User: The target is the Activator of Hsp90 ATPase-like protein from Solirubrobacter.

Target sequence: MPVVNRDVVLPCDRERAWELITEPAELEEWFGEAVEFEAAEDAPLRVRDGDQTREGVVEEVTEGERIVFRWGDSRVEWRLEDAVSGTRFLVTEHRYARDTVTWGPKLLALSAASALCLA

Starting nanobody, numbered sequentially along the chain: QVQLVESGGGSVQAGGSLRLSCAASGYTSSIDVMGWFRQAPGKEREGVAALIVEYGKTYYADSVKGRFTVSLDNAKNTVYLQMNSLKPEDTALYYCAAFEVSVEPGLPDGLKIYWGQGTQVTVSA

The predicted pose of the binder on its target:
């Protein structure tokens, strides 16, 4: 099974990082367009990623720490960890399909959006 | 190493405009994001604007949206902040910052930040 791992350090505290990865308006700055997302178990999710619409469901949530969701044959884990200069955001995707998300560019965009958090 | 030098600060009356410049030198090919920050006396530093170097996508603080524009001249390795409709509340020391961003897992230094020394902007009523 292919596994994709990426992470980025955000120059913000854990509370702000959680907002960036869970609030639809924030997600629209880095994750995709027309975001429907709620950090709650069994909540449906929907995002337009380029010319594709991705639909799935949130499976696990530990507030401020971890979200697991699935779409298609992929399962994605998002985690937050403390870091010296802020908060580390980690993405793990267990994927089968060739047309899965390219996380590198998305995490760069998240980093830029979060740069304004820097105190 | 990257060095940043800001210029273009000064005094202006409310409603006026200024253009700040930030010239980058050294090993600049590793810079992924450029940003502008400001700090008023007795206040915490705050983010003003940021730009992704490769794609040119920009981000703004709510307090400056519609009035400030960040841009990049790649040929000169210089980022600009065009400040229009200035208000006394914009009075601050303005800093340029450059970010090296790593998205590869396991690196202890996932974010490296370079700072300029700042340029003063004073807006009088």
């Amino acid at each position: 099974m292919p596994v994709v791992n990426r992470d980025v350090v955000l120059p913000c505290d854990r509370e702000r990082a959680w907002e960036l990865i869970t609030e639809p308006a924030e997600l629209e700055e880095w994750f995709g367009e027309a975001v429907e997302f709620e950090a709650a178990e069994d909540a449906p999710l929907r995002v337009r990623d380029g010319d594709q619409t991705r639909e799935g469901v949130v499976e696990e949530v530990t507030e401020g720490e971890r979200i697991v969701f699935r779409w298609g044959d992929s399962r994605v884990e998002w985690r937050l960890e403390d870091a010296v200069s802020g908060t580390r955001f980690l993405v793990t995707e267990h994927r089968y399909a060739r047309d899965t998300v390219t996380w590198g560019p998305k995490l760069l965009a998240l980093s830029a959006a979060s740069a304004l958090c820097l105190a | 190493q990257v060095q940043l030098v800001e210029s273009g600060g000064g005094s202006v009356q409310a409603g006026g405009s200024l253009r700040l410049s930030c010239a980058a030198s050294g090993y600049t090919s590793s810079i992924d994001v450029m940003g502008w920050f400001r700090q008023a006396p007795g206040k915490e530093r705050e983010g003003v604007a940021a730009l992704i170097v490769e794609y040119g996508k920009t981000y703004y603080a709510d307090s400056v949206k519609g009035r400030f524009t960040v841009s990049l001249d790649n040929a000169k390795n210089t980022v600009y902040l065009q400040m229009n409709s200035l208000k006394p509340e914009d009075t601050a020391l303005y800093y340029c910052a450059a970010f090296e961003v790593s998205v590869e897992p396991g690196l202890p230094d996932g974010l490296k930040i370079y700072w300029g020394q700042g340029t003063q902007v004073t807006v009088s009523a």

Reply: All structures and binding effects here are predicted by computation, not measured in a laboratory.

User: The first step is Y59→F in the binder's CDR2, where the tyrosine lies against target E29, A112 and A113. What happens?

Reply: The ranking hardly moves, so Y59 stays. Phenylalanine keeps those contacts and adds target A109, suggesting that the ring suffices without its hydroxyl.

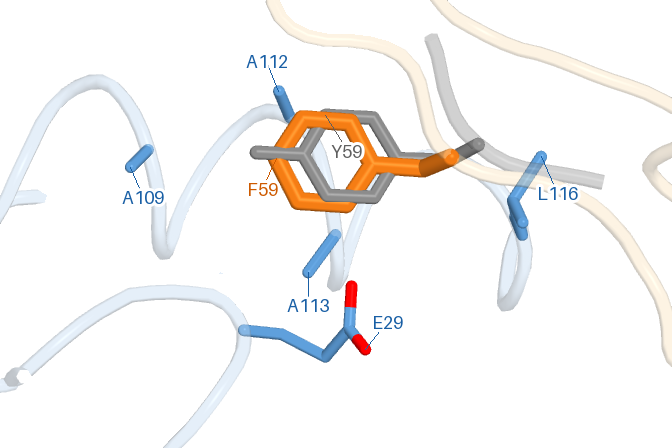
Y59→F is shown near target E29, A109, A112 and A113, with the old side chain gray, the new one orange and target residues blue. Only one of the repeated predictions is pictured each time, with dashes for its possible hydrogen bonds; the text goes by what most predictions agree on, which may be fewer bonds.

User: What about A50→G/G110→P? In CDR2, A50 grazes target A112, A115 and L116; in CDR3, G110 grazes target V9.

Reply: The modelled interaction gets much weaker, and the pair is dropped. G50 only brushes target L116, and P110 target S85, while contacts elsewhere with target L107, L118 and A119 are lost. Both swaps alter backbone flexibility, so either could disturb the fit.

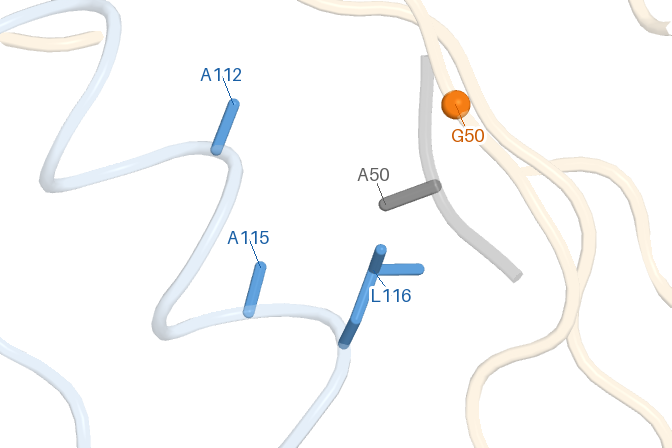
A50→G is shown beside target A112, A115 and L116.

User: And S102→L/L107→D in CDR3? S102 lightly touches target D7 and V8, and binder L107 hydrogen-bonds through its backbone to target R88.

Reply: Predicted binding is about the same, and neither is kept. Those contacts persist, though binder V101 and V103 lose some packing. A backbone bond plausibly tolerates very different side chains.

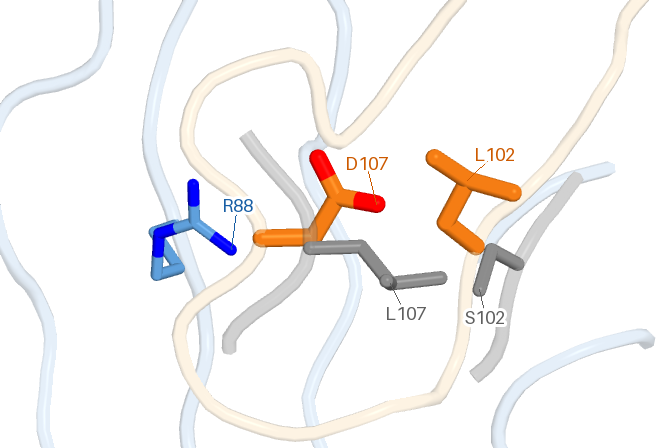
S102→L/L107→D is shown with target R88.

User: How does V103→L fare? This CDR3 valine rests against target V8 and L107 and shares a backbone hydrogen bond with target D7.

Reply: It ranks level with the best design so far, so valine stays. Leucine adds target G104 but loses the hydrogen bond, perhaps an even trade.

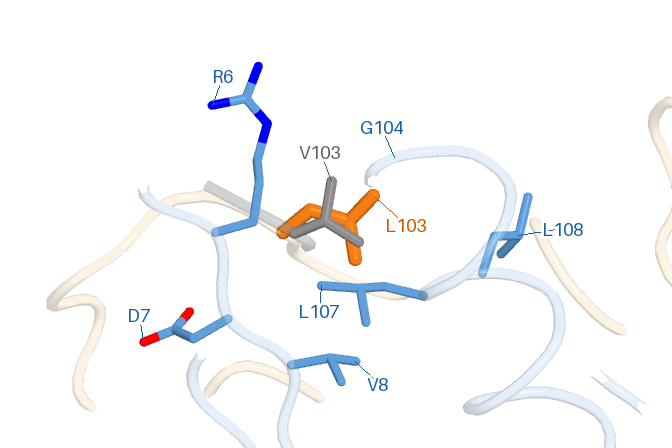
V103→L is shown among target D7, V8, G104 and L107.

User: What does F99→M do, where the CDR3 ring meets target A115 and L118?

Reply: It makes little difference to the ranking and is set aside. Methionine retains only target A115, but apparently supplies enough hydrophobic surface.

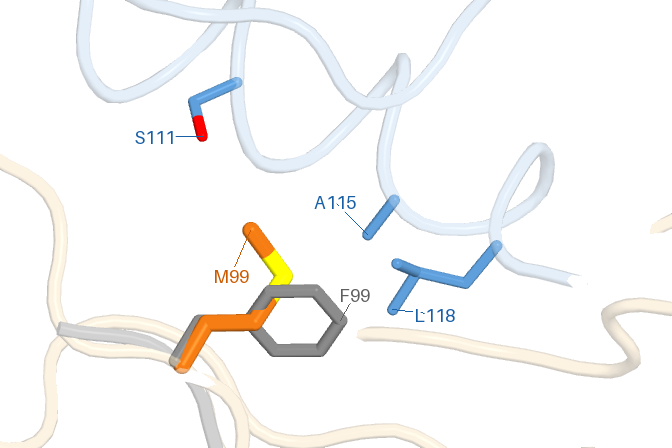
F99→M is shown near target S111, A115 and L118.

User: What about V103→G, at the valine that contacts target D7, V8 and L107?

Reply: This is predicted to weaken binding and is dropped. Glycine holds no stable contact, and packing elsewhere with target N5, L108 and A119 goes, although binder D109 gains a hydrogen bond to target S85. A hydrophobic side chain here probably anchors the loop between the target's strand and helix.

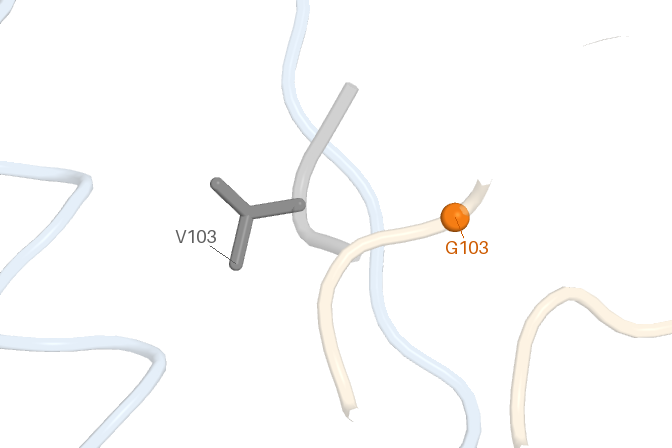
V103→G is shown with the old binder laid onto the new pose and no target residue near enough to draw.

User: And V103→I, replacing that same valine?

Reply: The modelled interaction is essentially unchanged, so valine remains. Isoleucine keeps the bond to target D7 and shifts its packing to target R6 and G104, consistent with a site that accepts several aliphatic shapes.

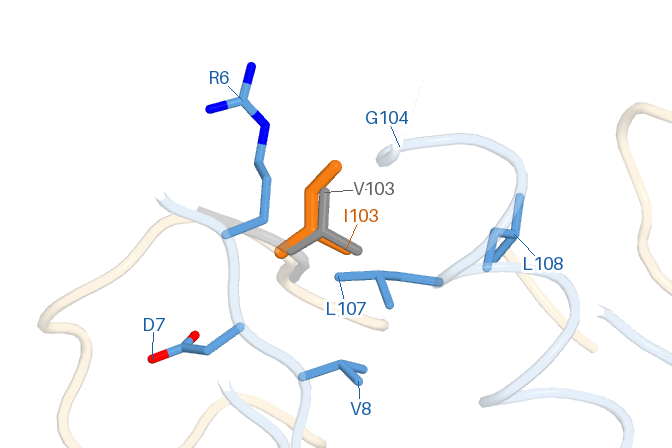
V103→I is shown among target R6, D7, V8 and G104.

User: Next is G110→R/I113→Y in CDR3. G110 skims target V9, and I113 leans on target L118.

Reply: The pair ranks about the same and is not adopted. Arginine finds no lasting partner, tyrosine keeps target L118, and the binder's framework F37 picks up target L116. The ring seems to do the isoleucine's job.

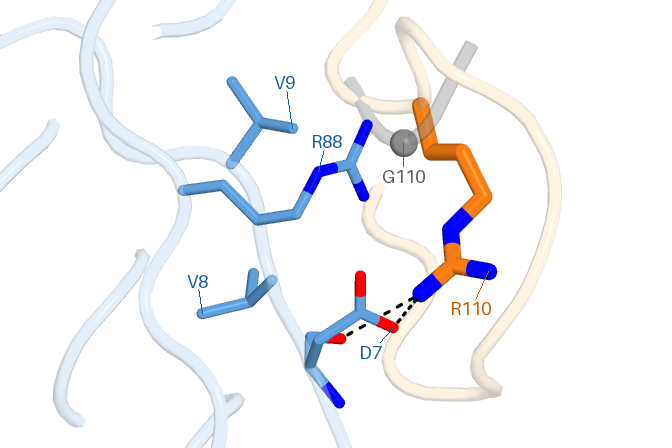
G110→R is shown near target D7, V8, V9 and R88.

User: What of I52→P/F99→D? I52 in CDR2 touches target L108, A109 and A112, while F99 touches target A115 and L118.

Reply: It is far inferior by the score and is discarded. No reliable pose emerges, so there are no contacts to read. Proline may distort CDR2, or aspartate may put a charge against a hydrophobic surface; this step cannot separate the two.

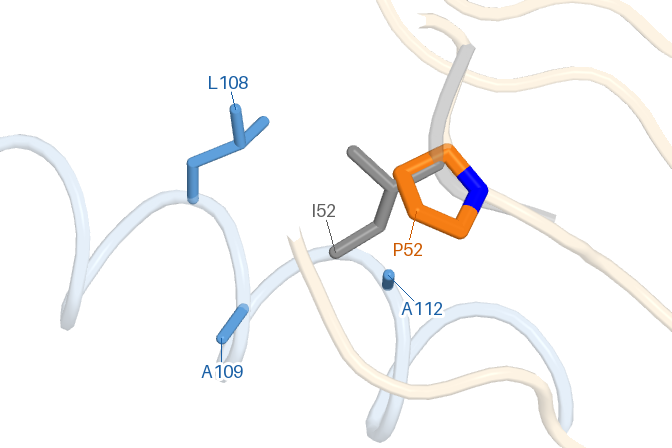
I52→P is shown with the variant laid onto the earlier pose, beside target L108, A109 and A112.

User: And I52→V alone, at the isoleucine touching target L108, A109 and A112?

Reply: It ranks higher and becomes the best design so far. Valine retains only target L108, but binder A50 now meets target A112, and V103 reaches target R6. The smaller side chain may let its neighbours settle against the helix.

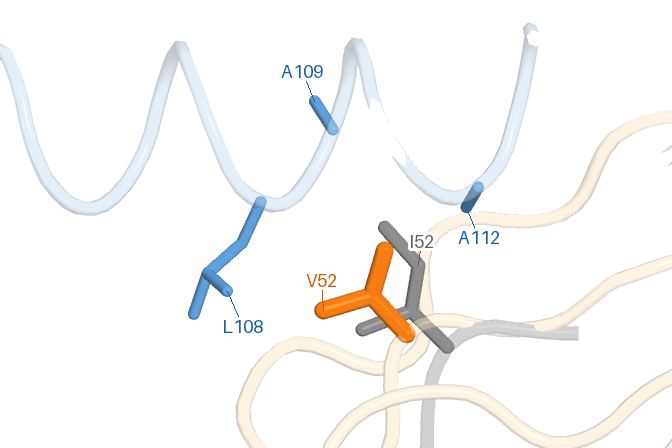
I52→V is shown beside target L108, A109 and A112.

User: How about G106→N/I113→W in CDR3? G106 grazes target D7, and I113 sits against target L118.

Reply: The pair is predicted to weaken binding greatly and is dropped. N106 still grazes target D7, while W113 moves to target P11. Binder F99 trades target L118 for S111, V101 gains target V8, and the previous step's new contacts vanish. Tryptophan may be too bulky, or the loop may need its glycine.

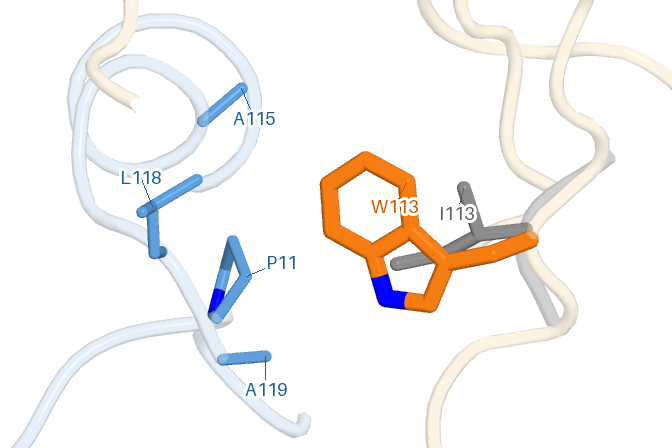
I113→W is shown near target P11, A115, L118 and A119.

User: What does L111→Y do? This CDR3 leucine lies against target V9 and P11.

Reply: The modelled interaction gets stronger, so Y111 joins V52 in the best design so far. Tyrosine keeps both contacts, reaches target S85 and hydrogen-bonds to its backbone. The ring likely preserves the hydrophobic fit while the hydroxyl adds a polar anchor.

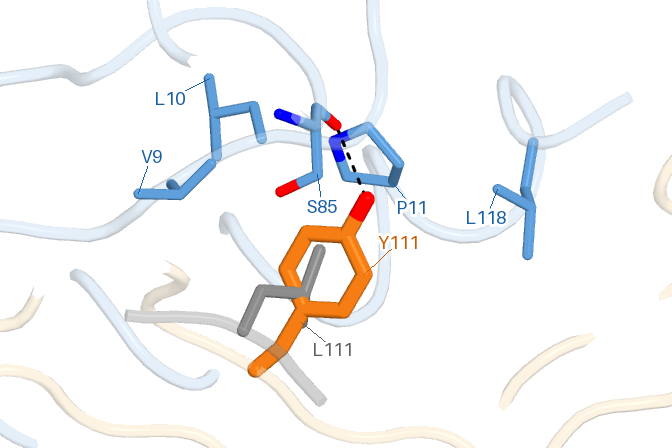
L111→Y is shown among target V9, P11 and S85.

User: And P108→T, where the CDR3 backbone hydrogen-bonds to target R88?

Reply: It is comparable by the score, and proline stays. Threonine keeps the bond, which presumably needs no particular side chain. New contacts elsewhere, including a salt bridge from binder E104 to target R6, bring no evident predicted benefit.

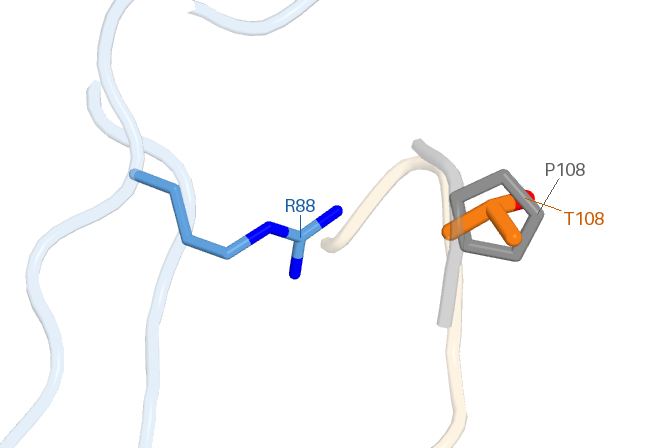
P108→T is shown with target R88.

User: What about Y55→W/V103→L? Y55 in CDR2 touches target P105; V103 now contacts target V8, L107 and L108 and bonds to target D7.

Reply: Together they are predicted to strengthen binding, and both are carried forward. W55 spans target P105 and L108, while L103 keeps the backbone bond and meets target V8, G104 and L107. Binder K57 also gains a salt bridge with target E29. The larger ring may help by covering more helix, since V103→L alone was neutral earlier, but neither swap is isolated in this background.

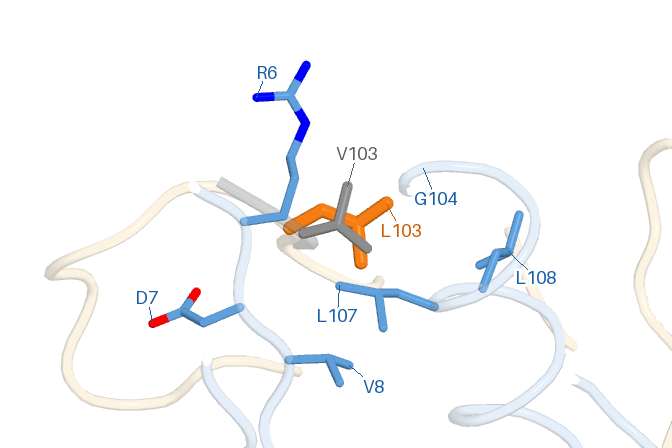
V103→L is shown among target D7, V8, G104, L107 and L108.

User: How does D109→S fare? Its CDR3 backbone hydrogen-bonds to target S85.

Reply: The ranking holds steady, so aspartate remains. Serine bonds to target D7 and R88 instead, and binder L103 switches its backbone bond from target D7 to R6. Gains and losses appear to cancel.

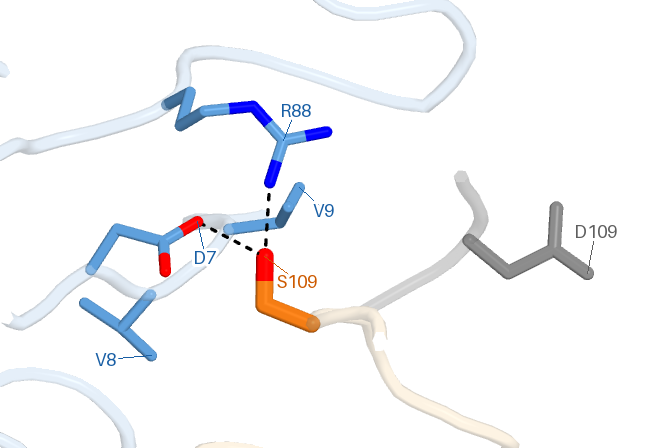
D109→S is shown with the old binder laid onto the new pose, near target D7, V8, V9 and R88.

User: And S102→Y/P108→D? S102 brushes target D7 and V8, and the P108 backbone bonds to target R88.

Reply: Predicted binding barely changes, and neither is kept. Y102 remains peripheral and D108 only grazes target R88. A new bond from the binder's G106 backbone to target D7 may offset the lost one.

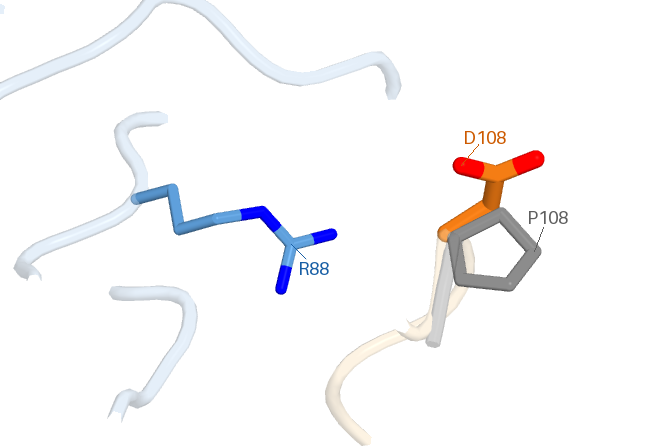
P108→D is shown with target R88.

User: Which design is best overall?

Reply: The one carrying I52→V/Y55→W/V103→L/L111→Y, which ranks far higher than the start and has a confidently predicted interface: QVQLVESGGGSVQAGGSLRLSCAASGYTSSIDVMGWFRQAPGKEREGVAALVVEWGKTYYADSVKGRFTVSLDNAKNTVYLQMNSLKPEDTALYYCAAFEVSLEPGLPDGYKIYWGQGTQVTVSA

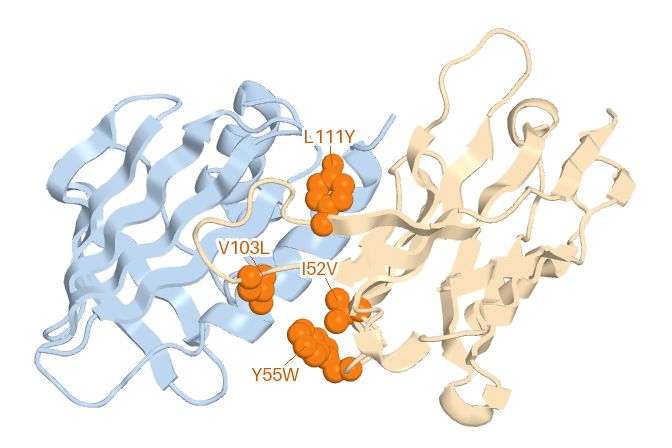
The whole final complex is shown with the target pale blue, the binder pale orange and the changed side chains as orange spheres.

User: What does this target want from a binder?

Reply: The predictions favor hydrophobic cover along the target's last helix and tail. That means a compact valine at binder position 52, aromatic rings at 55 and 59, and nonpolar side chains at 99, 101 and 113, with framework F37 and W115 against target L118.

Along the target's first strand, they favor an aliphatic residue at binder 103, whose backbone can pair with target D7, and tyrosine at binder 111, bridging target V9, P11 and S85. Binder positions 107 to 109 bond through their backbones and tolerate the swaps tried.

They disfavor glycine at binder 103, as well as A50→G/G110→P, I52→P/F99→D and G106→N/I113→W. Those pairs leave individual blame unresolved, but suggest caution about changing backbone flexibility or placing charge or excess bulk against the hydrophobic surface around target L118.